Side-chain replacements in a minibinder against pseudouridine-5'-phosphate glycosidase

The binding site on pseudouridine-5'-phosphate glycosidase from Alkaliphilus metalliredigens poses a mixed chemical problem. Its helices and loops set aliphatic and aromatic side chains among acids, bases and hydroxyl groups. A binder gains by shielding nonpolar surface from water, but pays for any polar group it buries without a partner.

The target sequence is: MKNVEKYLEYAPEVKKAIAEGRPIVALESTIISHGMPYPQNVETAKKVEDMIREGGAVPATIAIVKGKIKVGLTEEELMFLGQSKDVVKASRRDLPLIIAKELNGATTVASTMIIAALAGIKVFVTGGIGGVHRGAQETLDISADLMELAQTNVAVVCAGVKSILDIGLTLEVLETHGVPIVGYQTEDFPAFYTRKSGYGVDYAVANVEELARALKAKWDLDLKGGVVVANPIPEAYAMDEALITQAIDEAVQEAAAKGIQGKETTPFLLTKIKEITEGKSLESNIELVFNNAKIGAELAVALHRLS

The starting binder, with 63 residues and two helices, is: DAELRVMEDQIEQLQEEVEYHEEVVERGGDPGEVMEAEFMVFLSRILQRLLREKRAEYIRRKQ

All structures and effects on binding described here are computed rather than measured. Each variant is compared with the parent sequence, meaning the best design up to that point.

1. The M35L variant's affinity for the target is estimated to be close to that of the parent sequence. In the binder's second helix, M35 touches the target's M36, L282 and N285, while leucine keeps only L282. Elsewhere, binder E36 gains a salt bridge to target K274, which may offset the shorter reach of leucine. The parent sequence keeps M35.

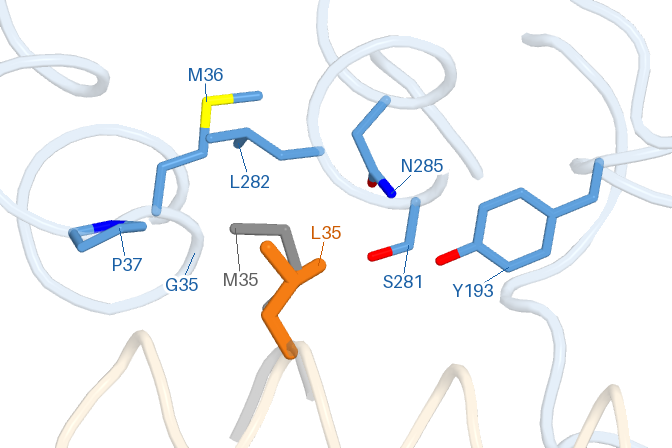
M35L is shown with the old side chain in gray, the new one in orange and target residues, including M36, L282 and N285, in blue. Only one of the repeated predictions is pictured each time, with dashes for its possible hydrogen bonds; the text counts only contacts that most of the models share.

2. For M40D, the prediction is essentially no change in binding. M40, on the second helix, rests against target K274, and aspartate forms a salt bridge with the same residue. Lysine offers both a hydrocarbon stem and a charged tip, so this may be an even trade between two ways of engaging it. The replacement is not carried forward.

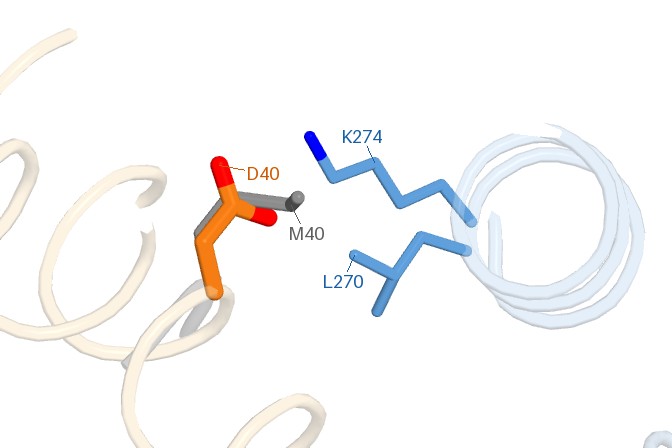
M40D is shown beside target L270 and K274.

3. L43S probably leaves the binder holding the target less tightly, according to the model. L43 sits midway along the second helix against target I273. With serine there, the binder cannot be placed reliably, so no new contacts can be described. A small hydroxyl side chain is presumably a poor cover for isoleucine, and L43 stays.

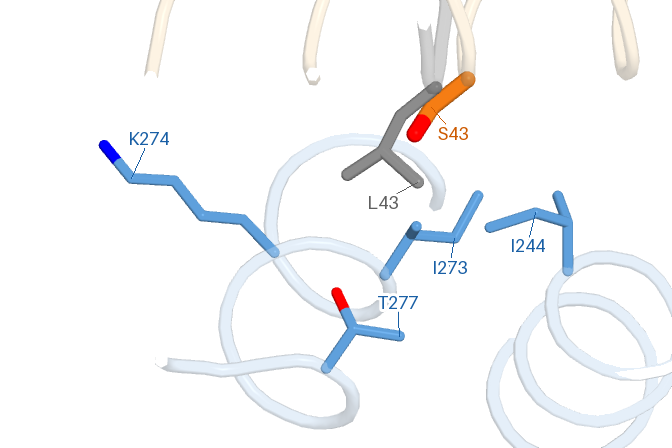
L43S is shown among target I244, I273, K274 and T277.

4. With R49L installed, the design is expected to be an inferior binder. R49, on the second helix, forms a salt bridge with target E241, whereas leucine finds no lasting partner. Binder P31, E38 and L43 pick up contacts elsewhere, but these apparently cannot make up for the lost charge pair. R49 is retained.

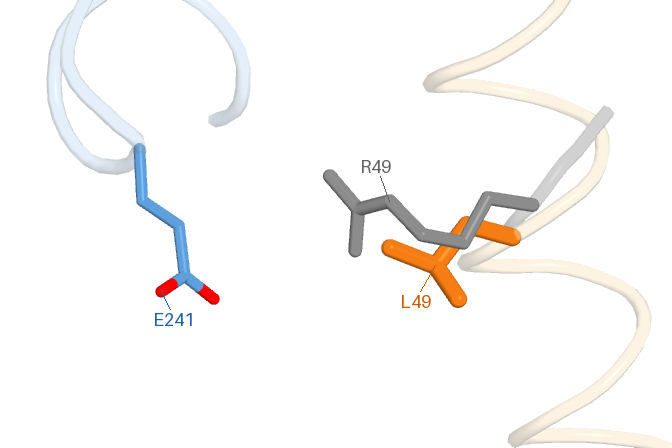
R49L is shown with target E241.

5. Carrying F39Q, the modelled complex appears less stable than that of the parent sequence. The F39 ring projects from the second helix to meet target Y193, M239, T277 and S281. Glutamine hydrogen bonds to T277 and S281 but gives up Y193 and M239, and binder M35 loses touch with target N285. The inference is that nonpolar coverage is worth more here than the new hydrogen bonds, and F39 stays.

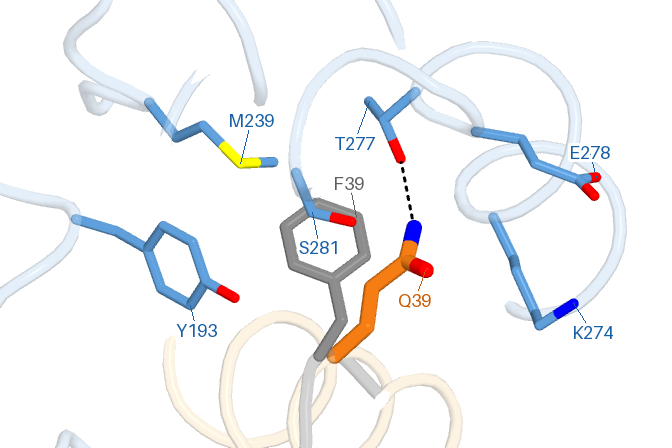
F39Q is shown with target residues including Y193, M239, T277 and S281.

6. Under I46L, predicted binding is better. Isoleucine at this second-helix position touches target I244, and leucine reaches target E241 as well. Binder Q10 and E38 gain hydrogen bonds to target T265 and S163, respectively, and binder L47 shifts from target L270 to I273. An unfavorable approach between binder E26 and target D141 also disappears. Leucine branches one carbon farther from the backbone and suits helices better, which may let the whole binder settle more comfortably. I46L enters the parent sequence.

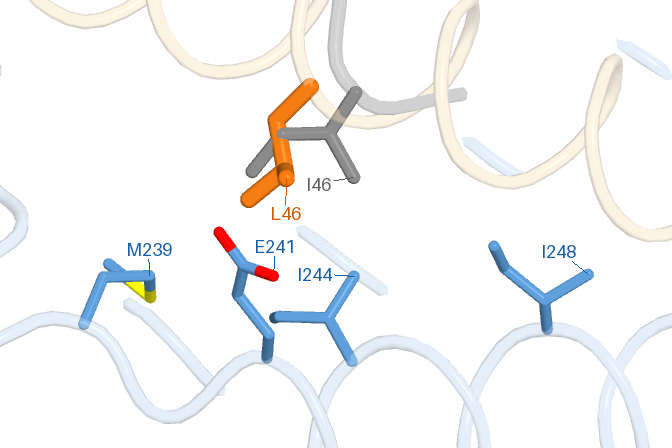
I46L is shown among target M239, E241, I244 and I248.

7. The L46F variant's affinity is estimated to be lower than that of the new parent sequence. Phenylalanine meets target E241 and I244 just as leucine does, but binder L50, a turn away, loses target I244 and I248. Binder Q10 also loses its hydrogen bond to target T265, although binder R45 gains one to the backbone of target S163. The ring may crowd its neighbor off the surface. Since leucine outranks both isoleucine and phenylalanine, shape seems to matter beyond nonpolar bulk, and L46 stays.

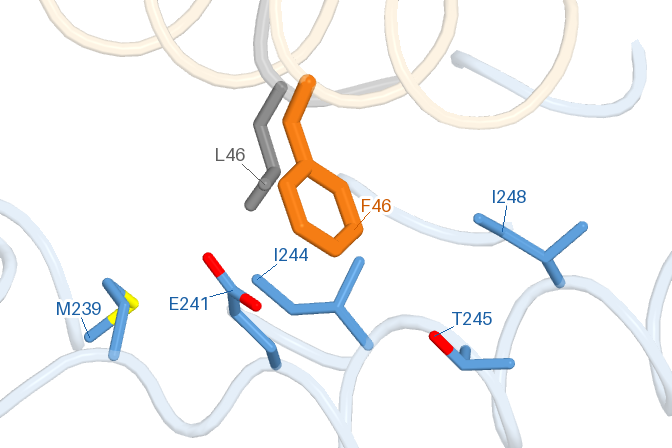
L46F is shown with target residues including E241, I244 and I248.

8. For G32M, the predicted effect is reduced binding. G32, near the start of the second helix, only grazes target P37, and methionine makes fuller contact with it. However, binder M35 loses that same proline, the salt bridge from binder E22 to target R134 breaks, and binder Q10 lets go of target T265. Added bulk here may shift the binder away from more useful contacts. The parent sequence keeps glycine.

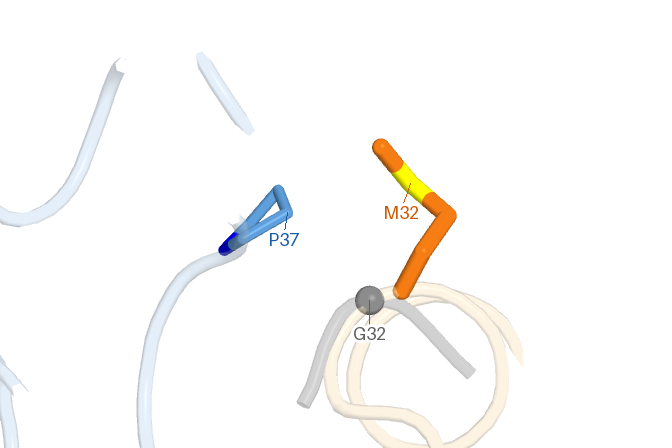
G32M is shown next to target P37.

9. L50K is predicted to leave the binder less tightly bound. On the second helix, L50 covers target I244 and I248, whereas lysine merely brushes target T245. Binder K54 also loses target I248 and its salt bridge with D249, and binder Q10 loses its hydrogen bond, although binder M35 gains target M36. A charged side chain appears ill suited to this isoleucine patch, so L50 is kept.

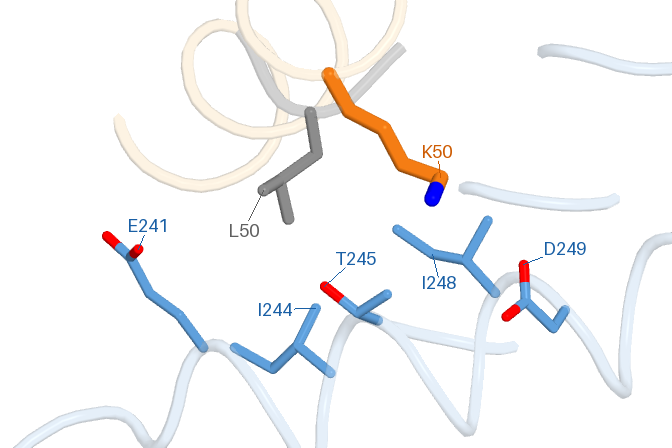
L50K is shown with target residues including I244, T245, I248 and D249.

10. With K54Y installed, the design is expected to be a far inferior binder. K54, late in the second helix, lays its stem along target I248 and pairs its charge with target D249. Tyrosine holds no consistent contact. Binder Q10, E22 and P31 also lose their links to target T265, R134 and H34, respectively, while binder R45 gains a hydrogen bond to the backbone of target I164. A rigid, neutral ring seems unable to do either of lysine's jobs, and K54 stays.

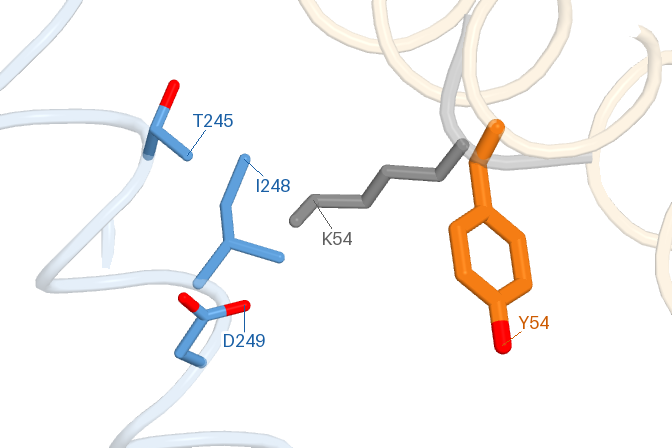
K54Y is shown beside target T245, I248 and D249.

11. Carrying K54R, the computed complex appears about as stable as that of the parent sequence. Arginine preserves both the contact with target I248 and the salt bridge with target D249. Set beside the tyrosine result, this suggests that the position needs a long, flexible, positive side chain, and that either base will serve. With no clear gain, the parent sequence keeps lysine.

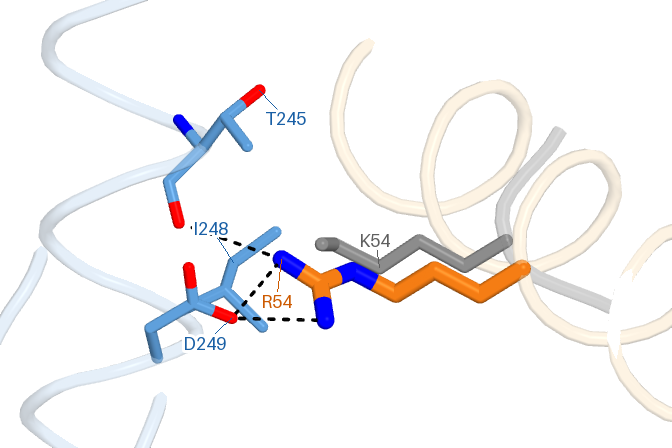
K54R is shown beside target T245, I248 and D249.

12. Under G32I, modelled binding is worse. Isoleucine settles against target P37, which glycine hardly reaches, and binder R45 gains a hydrogen bond to the backbone of target I164. As with methionine, though, binder Q10 and E22 lose their polar links to target T265 and R134, and here binder L47 also loses target I273. A flexible and a branched side chain both fall short, suggesting that there is little room to spare. G32 remains.

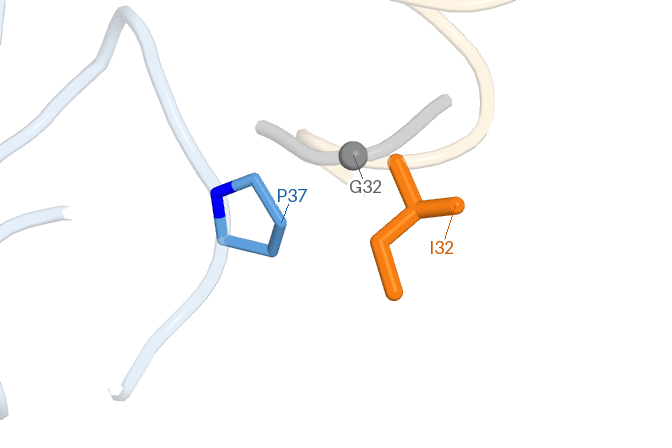
G32I is shown next to target P37.

13. The M40L variant's affinity is estimated to be lower than that of the parent sequence. Leucine touches target K274 as methionine does, and the only contact lost is the backbone hydrogen bond between binder E38 and target S163. The contacts do not readily explain why this mild replacement costs something when aspartate is tolerated in the starting design. M40 is retained.

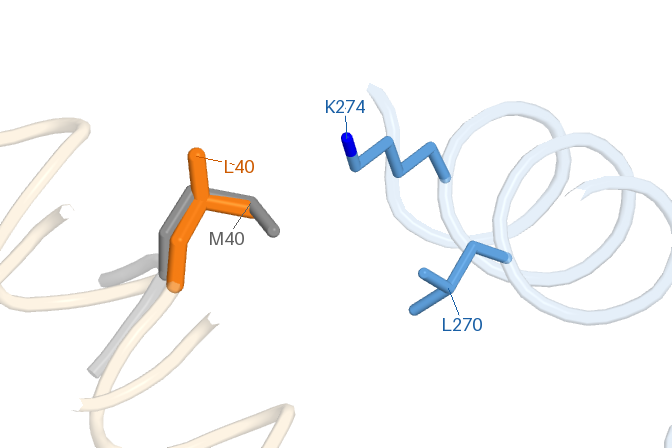
M40L is shown beside target L270 and K274.

14. For E22N, the prediction is weaker binding. E22, on the first helix, forms a salt bridge with target R134, while the shorter, neutral asparagine lies against target I164 instead. Binder E26 again comes near the like charge of target D141, and binder Q10, P31 and L50 lose contacts, although binder L47 regains target L270. The charge pair may help hold the binder in register, and E22 stays.

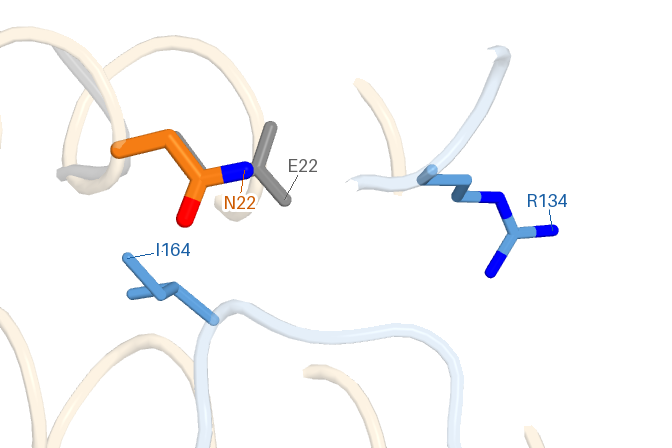
E22N is shown with target R134 and I164.

15. Q13G probably leaves the binder holding the target more tightly, by the model's estimate. On the first helix, Q13 touches target K263 and hydrogen bonds to target T266, whereas glycine only skims T266. Yet binder A2 now meets target A256, and binder E3 and V6 meet target V252. In exchange, binder Q10 loses its hydrogen bond to target T265, and binder L14 and M40 lose target L270 and K274. Glycine usually destabilizes a helix, but removing this side chain may let the start of the helix lie closer to the target. Q13G joins I46L in the parent sequence.

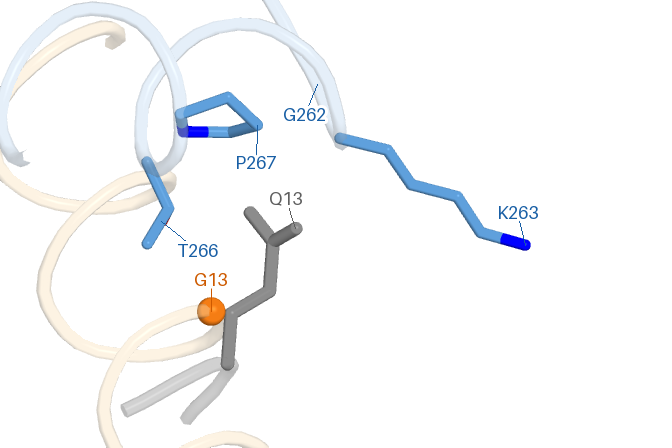
Q13G is shown among target G262, K263, T266 and P267.

16. With A2R installed, the design is expected to be an equivalent binder. A2, at the start of the first helix, touches target A256. Arginine keeps that contact and adds a hydrogen bond to the same residue's backbone. At the rim of an interface, competition from water and the cost of ordering a long side chain may cancel such a gain. A2 is kept.

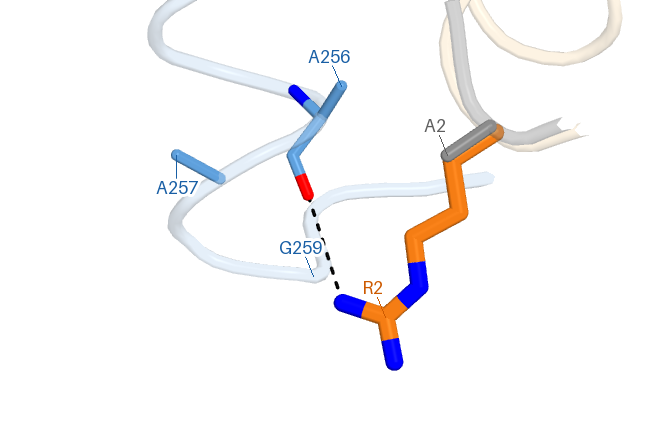
A2R is shown beside target A256, A257 and G259.

17. Carrying Q10M, the predicted complex appears more stable than that of the parent sequence. On the first helix, Q10 lies against target T265 and L269 and hydrogen bonds to the backbone of T265. Methionine gives up that side-chain bond but keeps both neighbors, along with the bonds from its own backbone to target T265 and T266. It also reaches target A251 and V252, and binder M40 gains target L270. These largely nonpolar surroundings plausibly suit a thioether better than an amide. Q10M is carried forward.

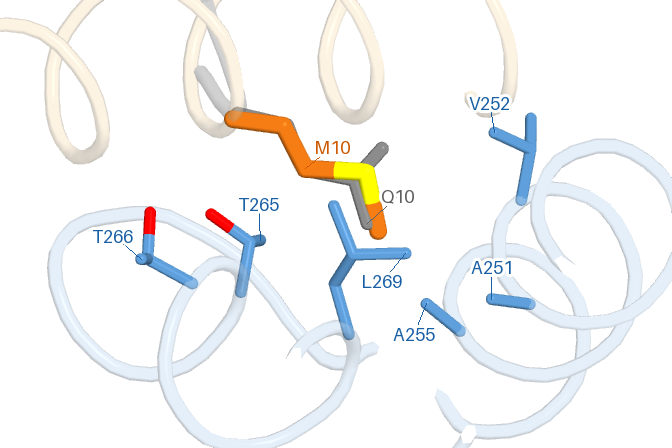
Q10M is shown with target residues including A251, V252, T265 and L269.

The highest-ranked design in the series is Q10M/Q13G/I46L. It is predicted to bind far better than the starting design, and its interface is modelled with confidence.

Its sequence is: DAELRVMEDMIEGLQEEVEYHEEVVERGGDPGEVMEAEFMVFLSRLLQRLLREKRAEYIRRKQ

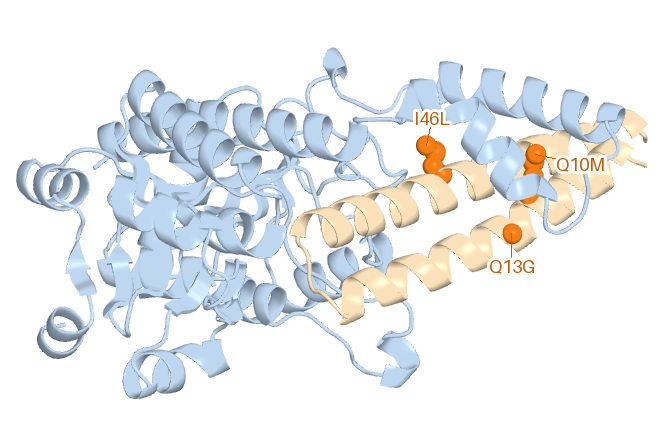
The whole final complex is shown with the target in pale blue, the binder in pale orange and the Q10M/Q13G/I46L replacements as orange spheres.

For this target, the predictions favor a binder whose second helix presents a well-fitted nonpolar face. That means an aromatic ring at position 39 against target Y193 and M239, leucine at 43 against target I273, leucine at 46 beside target E241, and leucine at 50 over target I244 and I248. Binder F42 and L47 extend this face in the model, although no variant tests them. On the first helix, the predictions favor glycine at 13 and, with that glycine in place, methionine at 10 reaching toward target A251 and V252.

Around this core they favor complementary charges: binder E22 for target R134, binder R49 for target E241, and lysine or arginine at binder position 54 for target D249. There is some latitude at binder positions 2, 35 and 40, which accept arginine, leucine and aspartate, respectively, in the backgrounds tried. The predictions argue against neutral replacements at 22, 49 and 54, polar side chains at 39, 43 and 50, phenylalanine at 46, leucine at 40, and bulk in place of glycine at 32.